# Minibinder variants against a Pseudomonas DUF3509 protein

The target is a DUF3509 domain-containing protein from Pseudomonas.

Target sequence: MDNPFKYLSDAFKDDFEVRFVIERMDGSLVLVLSDNERVKVRRALSGDQLGDPDRLEQIVQSIRFGLAIDSGDGLSGLDRLSAEGLHRAG

Starting minibinder: PPNYPGFTIRAIIDIRRIRGRMHGVIFFRVARRGRVIRERVIVLLEDLRLEGVLARLRELIEEVARLN

Folding the sequences together gives this model.
């Protein structure tokens, strides 16, 4: 991957403040996605992952999936269906 | 990394786009034994690549090491 900063930034810039944190000199970093100064995602990425476009795409999709679960929109709908079923079965 | 024992480093890269160009606002911090020794803010326009950021961070660490 020629520019993983651009790739990762472009993938999330519409919804998040995108930051990268480097604390090691080995090519690794931490991707940090924030919404109104609240950290929503902190994902450690190795140099090997950053250099592999297929791995980066998979990582972006994994992050997006986790964000949907953490938002609770799908889980809230499932909980509502479960409560409705108990009430009617009752 | 072992090259600079006793130093703790951090670079935080905040991505900005100005007129369609990607800029990295980079906050560098170097600490030793829990005490912050040096902080720097750098804006990079077309050298925002991991290797370039690591090179800049190495330069800062080496500068701190020479002064101490």
């Amino acid at each position: 991957m020629d520019n993983p900063f651009k790739y990762l930034s472009d993938a999330f810039k519409d919804d998040f403040e995108v930051r990268f944190v480097i604390e090691r000199m080995d090519g690794s970093l931490v991707l940090v996605l924030s919404d109104n100064e609240r950290v929503k995602v902190r994902r450690a990425l190795s140099g090997d992952q950053l250099g592999d476009p297929d791995r980066l795409e998979q990582i972006v999709q994994s992050i997006r999936f986790g964000l949907a679960i953490d938002s609770g929109d799908g889980l809230s709908g499932l909980d509502r269906l479960s409560a409705e079923g108990l009430h009617r079965a009752g | 990394p072992p090259n600079y024992p006793g130093f703790t480093i951090r670079a935080i890269i905040d991505i900005r786009r100005i007129r369609g160009r990607m800029h990295g606002v980079i906050f560098f911090r170097v600490a030793r034994r829990g005490r912050v020794i040096r902080e720097r803010v750098i804006v990079l326009l077309e050298d925002l690549r991991l290797e370039g950021v690591l090179a800049r961070l190495r330069e800062l660490i080496e500068e701190v090491a020479r002064l101490n």

Every structure and binding outcome described here is a computational prediction, and none has been measured.

## 1. R17L

Arg17, on the binder's first strand, forms a salt bridge with target Asp10, hydrogen-bonds to Ser9 and rests against Lys13, close to the positive charges of both Lys6 and Lys13. With leucine here, the variant is predicted to bind more weakly than the starting design, which remains the running best. Leu17 finds no lasting contact, suggesting that arginine's polar interactions outweigh any repulsion from the lysines.

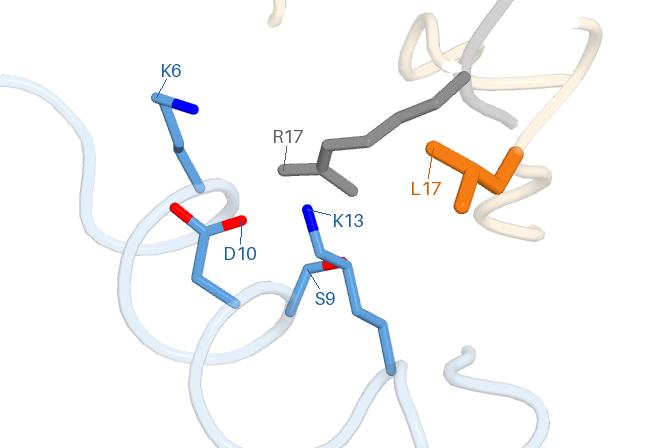
R17L, with the old side chain in gray, the new one in orange, and target Lys6, Ser9, Asp10 and Lys13 in blue. Each close-up shows one of several predicted models, with close polar atoms joined by dashes; the text counts only contacts that most of the models share.

## 2. L54Q

Leu54, on the binder's helix, lies against target Met25. The change to glutamine is predicted to make the design bind more weakly. Gln54 only grazes target Met25, Asp26 and Gly27, probably because a polar amide is a poor partner for the greasy methionine.

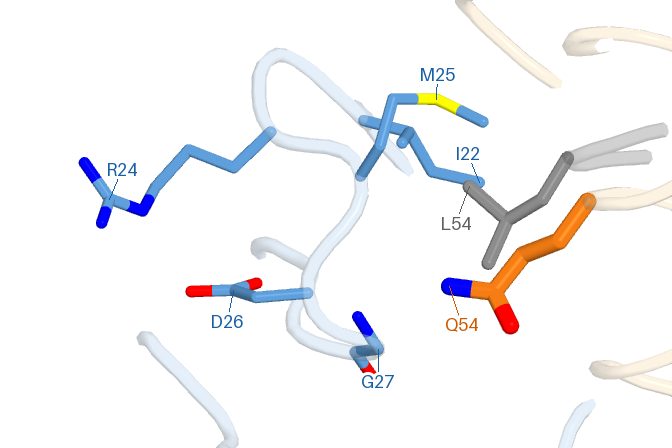
L54Q beside target Ile22 and the loop from Arg24 to Gly27.

## 3. A11I

Binder Ala11 joins the first strand to the target through a backbone hydrogen bond with Ile22. The isoleucine variant is predicted to bind far more weakly. It cannot be placed reliably on the target, so its contacts are unknown, but a bulky, branched side chain may not fit where the strands pair.

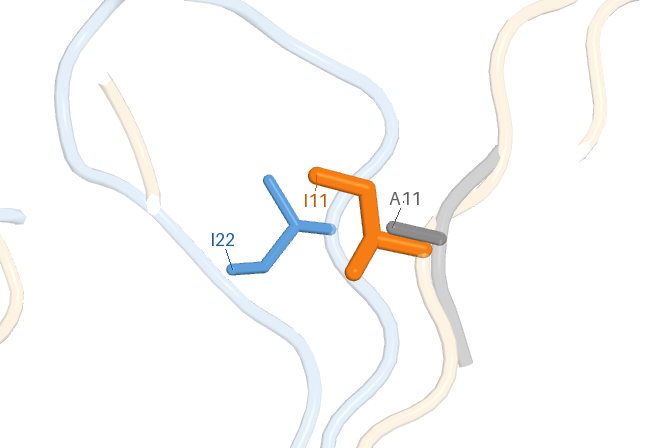
A11I with target Ile22.

## 4. R17P

Proline replaces binder Arg17, the partner of target Ser9, Asp10 and Lys13. This variant is predicted to bind more weakly than the running best. Pro17 makes no stable contact, and binder Met22 also loses touch with target Lys6. Proline may distort the strand, although the loss of arginine's polar interactions would explain both this result and that of leucine.

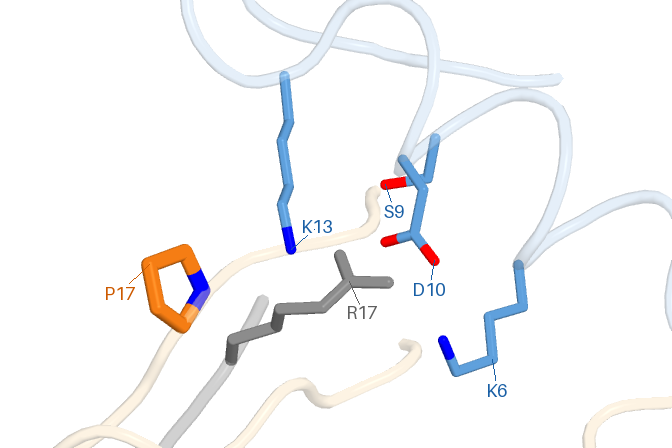
R17P near target Lys6, Ser9, Asp10 and Lys13.

## 5. L48M

Leu48, in the loop before the binder's helix, leans on target Phe5. With methionine in its place, the design is predicted to bind more weakly. Met48 still reaches Phe5, while binder Met22 parts from target Lys6. The more flexible side chain may sit less firmly against the ring.

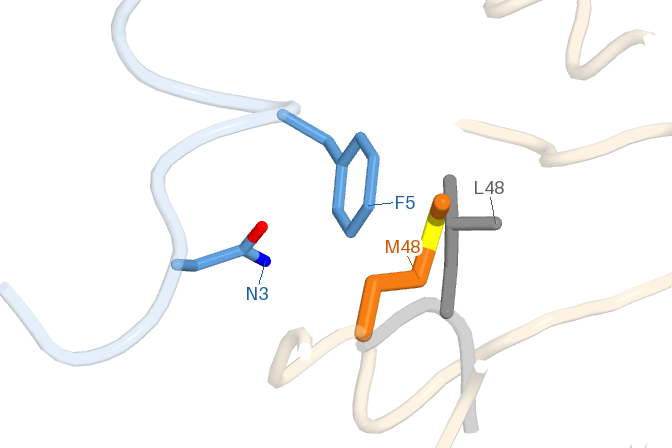
L48M with target Asn3 and Phe5.

## 6. L50F

On the helix, binder Leu50 nestles among Phe5, Gly27 and Leu50 of the target. The phenylalanine variant is predicted to bind far more weakly. No dependable bound arrangement emerges, so crowding by the larger ring is only a plausible explanation.

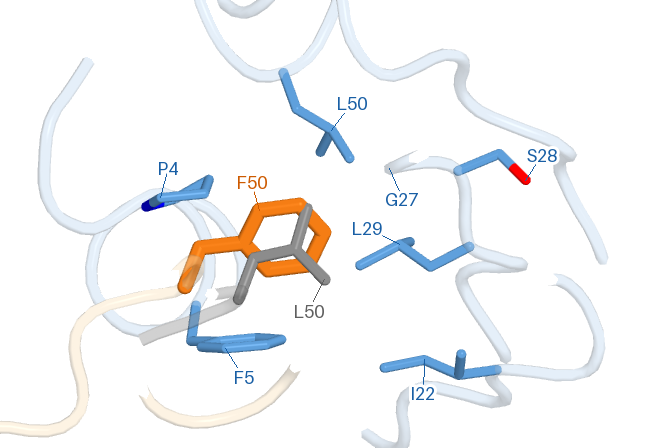
Binder L50F among target Phe5, Ile22, Gly27, Leu29 and Leu50.

## 7. L50Q

Glutamine now takes binder Leu50's place against target Phe5, Gly27 and Leu50. The result is predicted to bind far more weakly. Gln50 hydrogen-bonds to the backbone of target Gly27 and still touches target Leu50, but leaves Phe5. One hydrogen bond apparently cannot repay the lost hydrophobic packing.

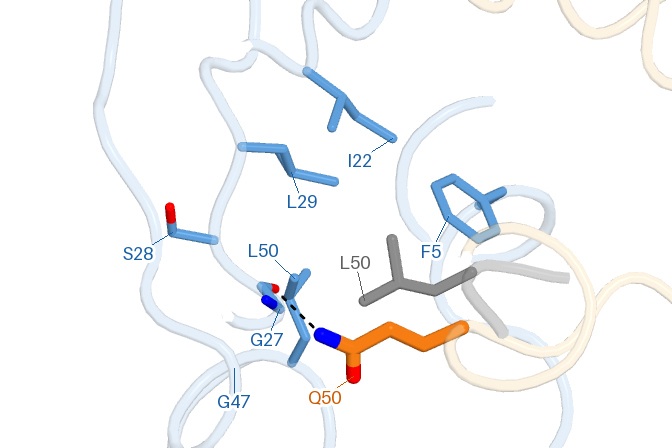
Binder L50Q with target Phe5, Ile22, Gly27, Leu29 and Leu50.

## 8. V53Q

Val53, a turn further along the binder's helix, also touches target Phe5. Given glutamine here, the binder is predicted to bind far more weakly. Its placement is too uncertain to assign contacts, though a longer, polar side chain probably suits this hydrophobic patch poorly.

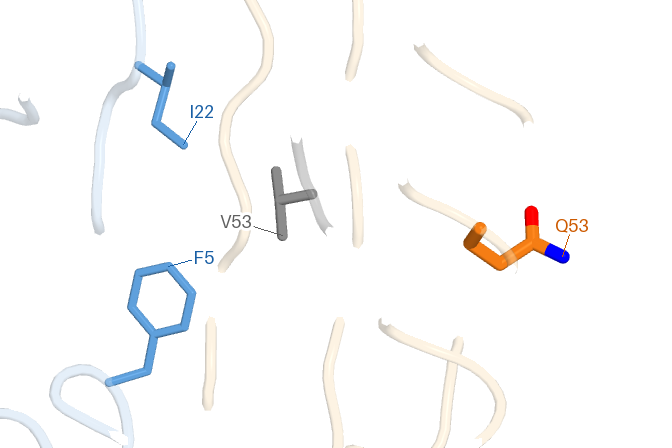
V53Q, laid onto the running best's pose, with target Phe5 and Ile22.

## 9. M22E

Met22, on the binder's second strand, lies alongside target Lys6. The glutamate variant is predicted to bind more weakly. Glu22 keeps that contact and adds a salt bridge to Lys6, but it also sits near the negative charge of target Asp10, and binder Arg17 slips off target Lys13. Repulsion and the cost of stripping water from a charge may outweigh the new bridge.

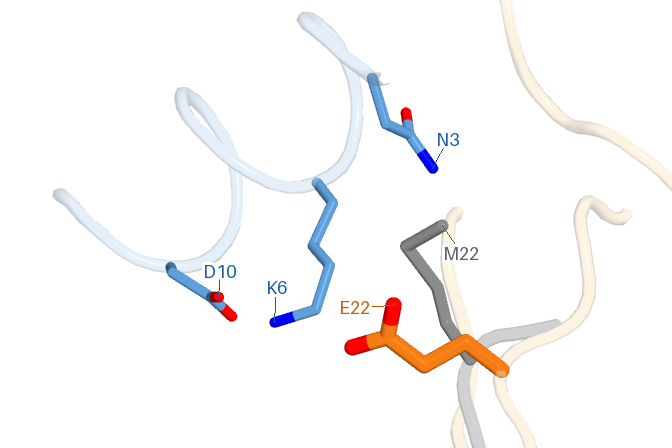
M22E with target Asn3, Lys6 and Asp10.

## 10. N68Q

Asn68, at the binder's C-terminus, has no lasting contact with the target. With glutamine, the design is predicted to bind about as tightly as before, and the starting design remains the running best. Gln68 is equally uninvolved, as expected of a conservative change away from the interface.

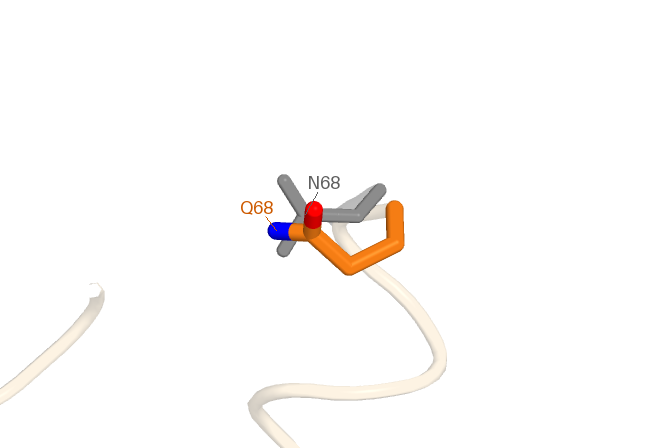
N68Q, with no target residue near enough to show.

## 11. L57M

Leu57, on the binder's helix, presses against target Ile22 and Met25. The methionine variant is predicted to bind far more tightly and becomes the running best. Met57 touches the same two residues, while binder Ile9 lets go of target Glu23 and Met25, and binder Ile15 of target Ser9. These contacts do not explain the gain; perhaps the longer, unbranched side chain fits the site more closely.

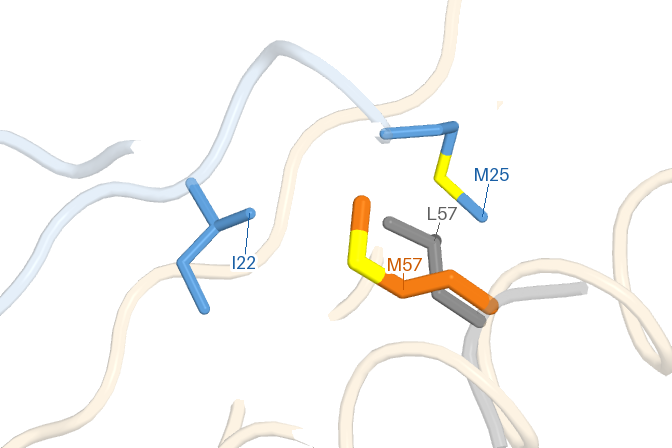
L57M with target Ile22 and Met25.

## 12. R17P

In the running best, which now carries L57M, Arg17 forms a salt bridge with target Asp10, touches Lys13 and lies near Lys6. Changing it to proline again gives a design predicted to bind more weakly. Pro17 holds no contact with the target, supporting the inference that the salt bridge is useful.

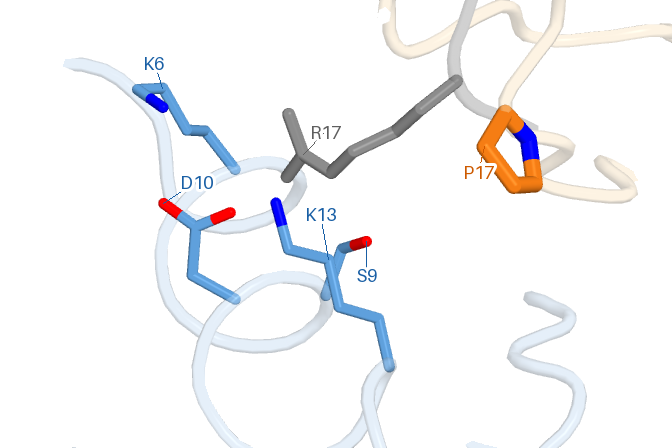
R17P in the Met57 design, with target Lys6, Ser9, Asp10 and Lys13.

## 13. I13M

Binder Ile13 sits against target Phe5 and Phe20 and shares a backbone hydrogen bond with Phe20. With methionine here, the variant is predicted to bind far more weakly. Met13 keeps all these contacts; elsewhere, binder Arg49 loses a hydrogen bond to the backbone of target Asp2, and binder Ile15 gains target Ser9. Those shifts hardly account for so large a loss, but isoleucine's branched shape favors strands and may brace this one against the rings.

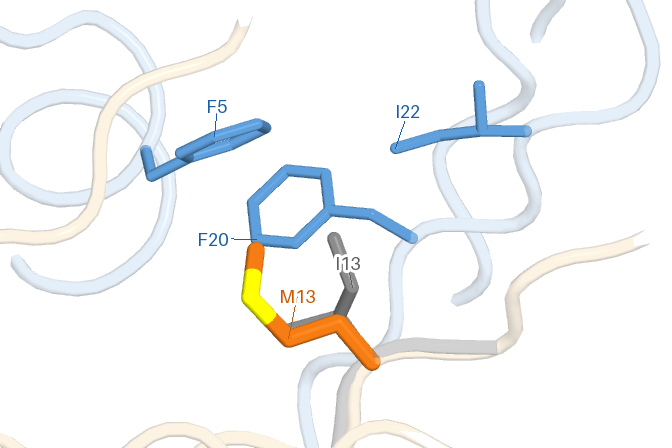
I13M with target Phe5, Phe20 and Ile22.

## 14. L48M

Binder Leu48 now touches target Phe5 and makes a backbone hydrogen bond to Asn3. The methionine variant is once more predicted to bind more weakly. Met48 keeps the hydrogen bond but loses Phe5, while binder Ile15 trades target Val18 for Ser9 and binder Arg49 settles against target Asp2. Since methionine fares worse with or without the Phe5 contact, leucine's shape probably matters.

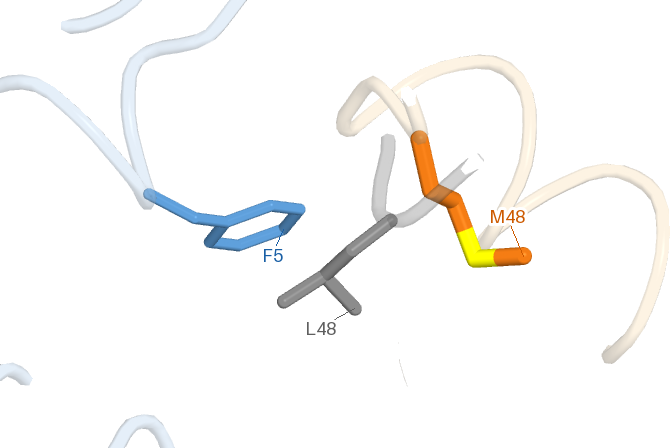
L48M in the Met57 design, with target Phe5.

## 15. L50F

In the running best, binder Leu50 contacts target Phe5 and Gly27. The phenylalanine variant is predicted to bind more weakly, though the drop is smaller than in variant 6. Phe50 keeps both partners and adds target Ile22 and Leu29. However, binder Ile13 shifts from target Phe5 to Ile22, and binder Asp14 comes off target Arg19. The ring seems to win its extra contacts at the strand's expense.

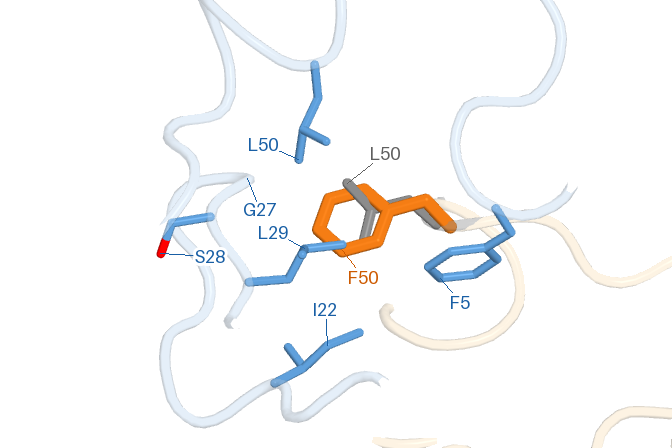
Binder L50F in the Met57 design, with target Phe5, Ile22, Gly27 and Leu29.

## 16. F27D

Phe27, on the binder's second strand, makes no stable contact with the target. With aspartate here, the design is predicted to bind more tightly, and the change joins L57M in the running best. Asp27 does not engage the target either. Binder Ile9 gains target Glu23, Arg24 and Met25, while binder Arg10 and Ile12 leave target Val21 and binder Asp14 stops packing against target Arg19. The effect is presumably indirect, perhaps a small adjustment of the binder's sheet.

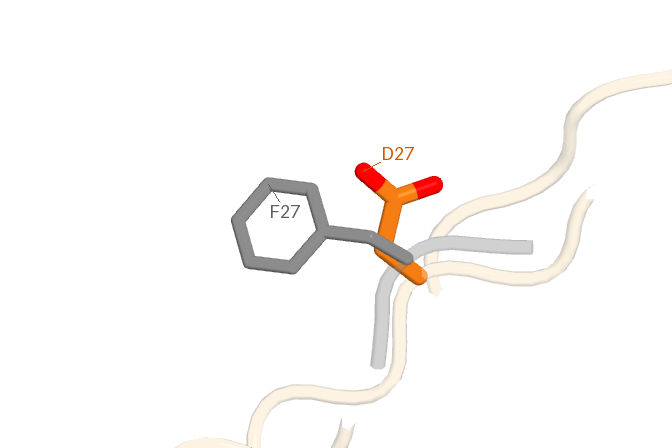
F27D, with no target residue within drawing range.

## 17. I9K

Binder Ile9, on the first strand, now lies along target Glu23, Arg24 and Met25. The lysine variant is predicted to bind about as tightly as the running best and is not carried forward. Lys9 only brushes target Ile22, Glu23 and Met25, which suggests that close packing at this position contributes little.

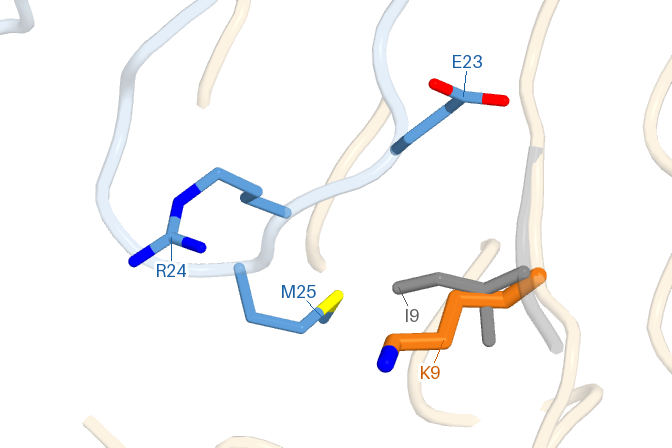
I9K with target Glu23, Arg24 and Met25.

## What the target wants from a binder

The best design overall carries L57M and F27D and is predicted to bind far more tightly than the start, with a confidently modelled interface.

Final sequence: PPNYPGFTIRAIIDIRRIRGRMHGVIDFRVARRGRVIRERVIVLLEDLRLEGVLARMRELIEEVARLN

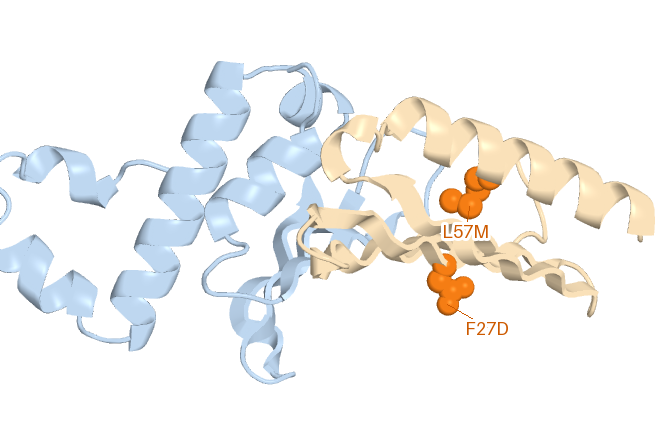
The final complex, with the target in pale blue, the binder in pale orange, and the L57M and F27D side chains as orange spheres.

The predictions favor a binder strand that pairs with the target's own, through backbone hydrogen bonds from binder Ala11, Ile13 and Ile15 to target Ile22, Phe20 and Val18, respectively. Among the side chains tried, they prefer small alanine at position 11 and branched isoleucine at 13.

Beside this pairing, they favor hydrophobic cover for target Phe5, Ile22 and Met25. Binder Leu48 and Leu50 meet Phe5, Val53 meets Ile22, Leu54 meets Met25, and Met57, the source of the largest predicted gain, spans Ile22 and Met25. Arginine is preferred at binder position 17, although its bridge to target Asp10 is absent from the final model. Binder Asp27 appears to help indirectly, while positions 9 and 68 tolerate the changes tried.

The predictions argue against glutamine at binder positions 50, 53 and 54, extra bulk at 11 or 50, and a negative charge at 22, near target Asp10. Shape appears to matter even among hydrophobic residues, since methionine tightens predicted binding at 57 but weakens it at 13 and 48.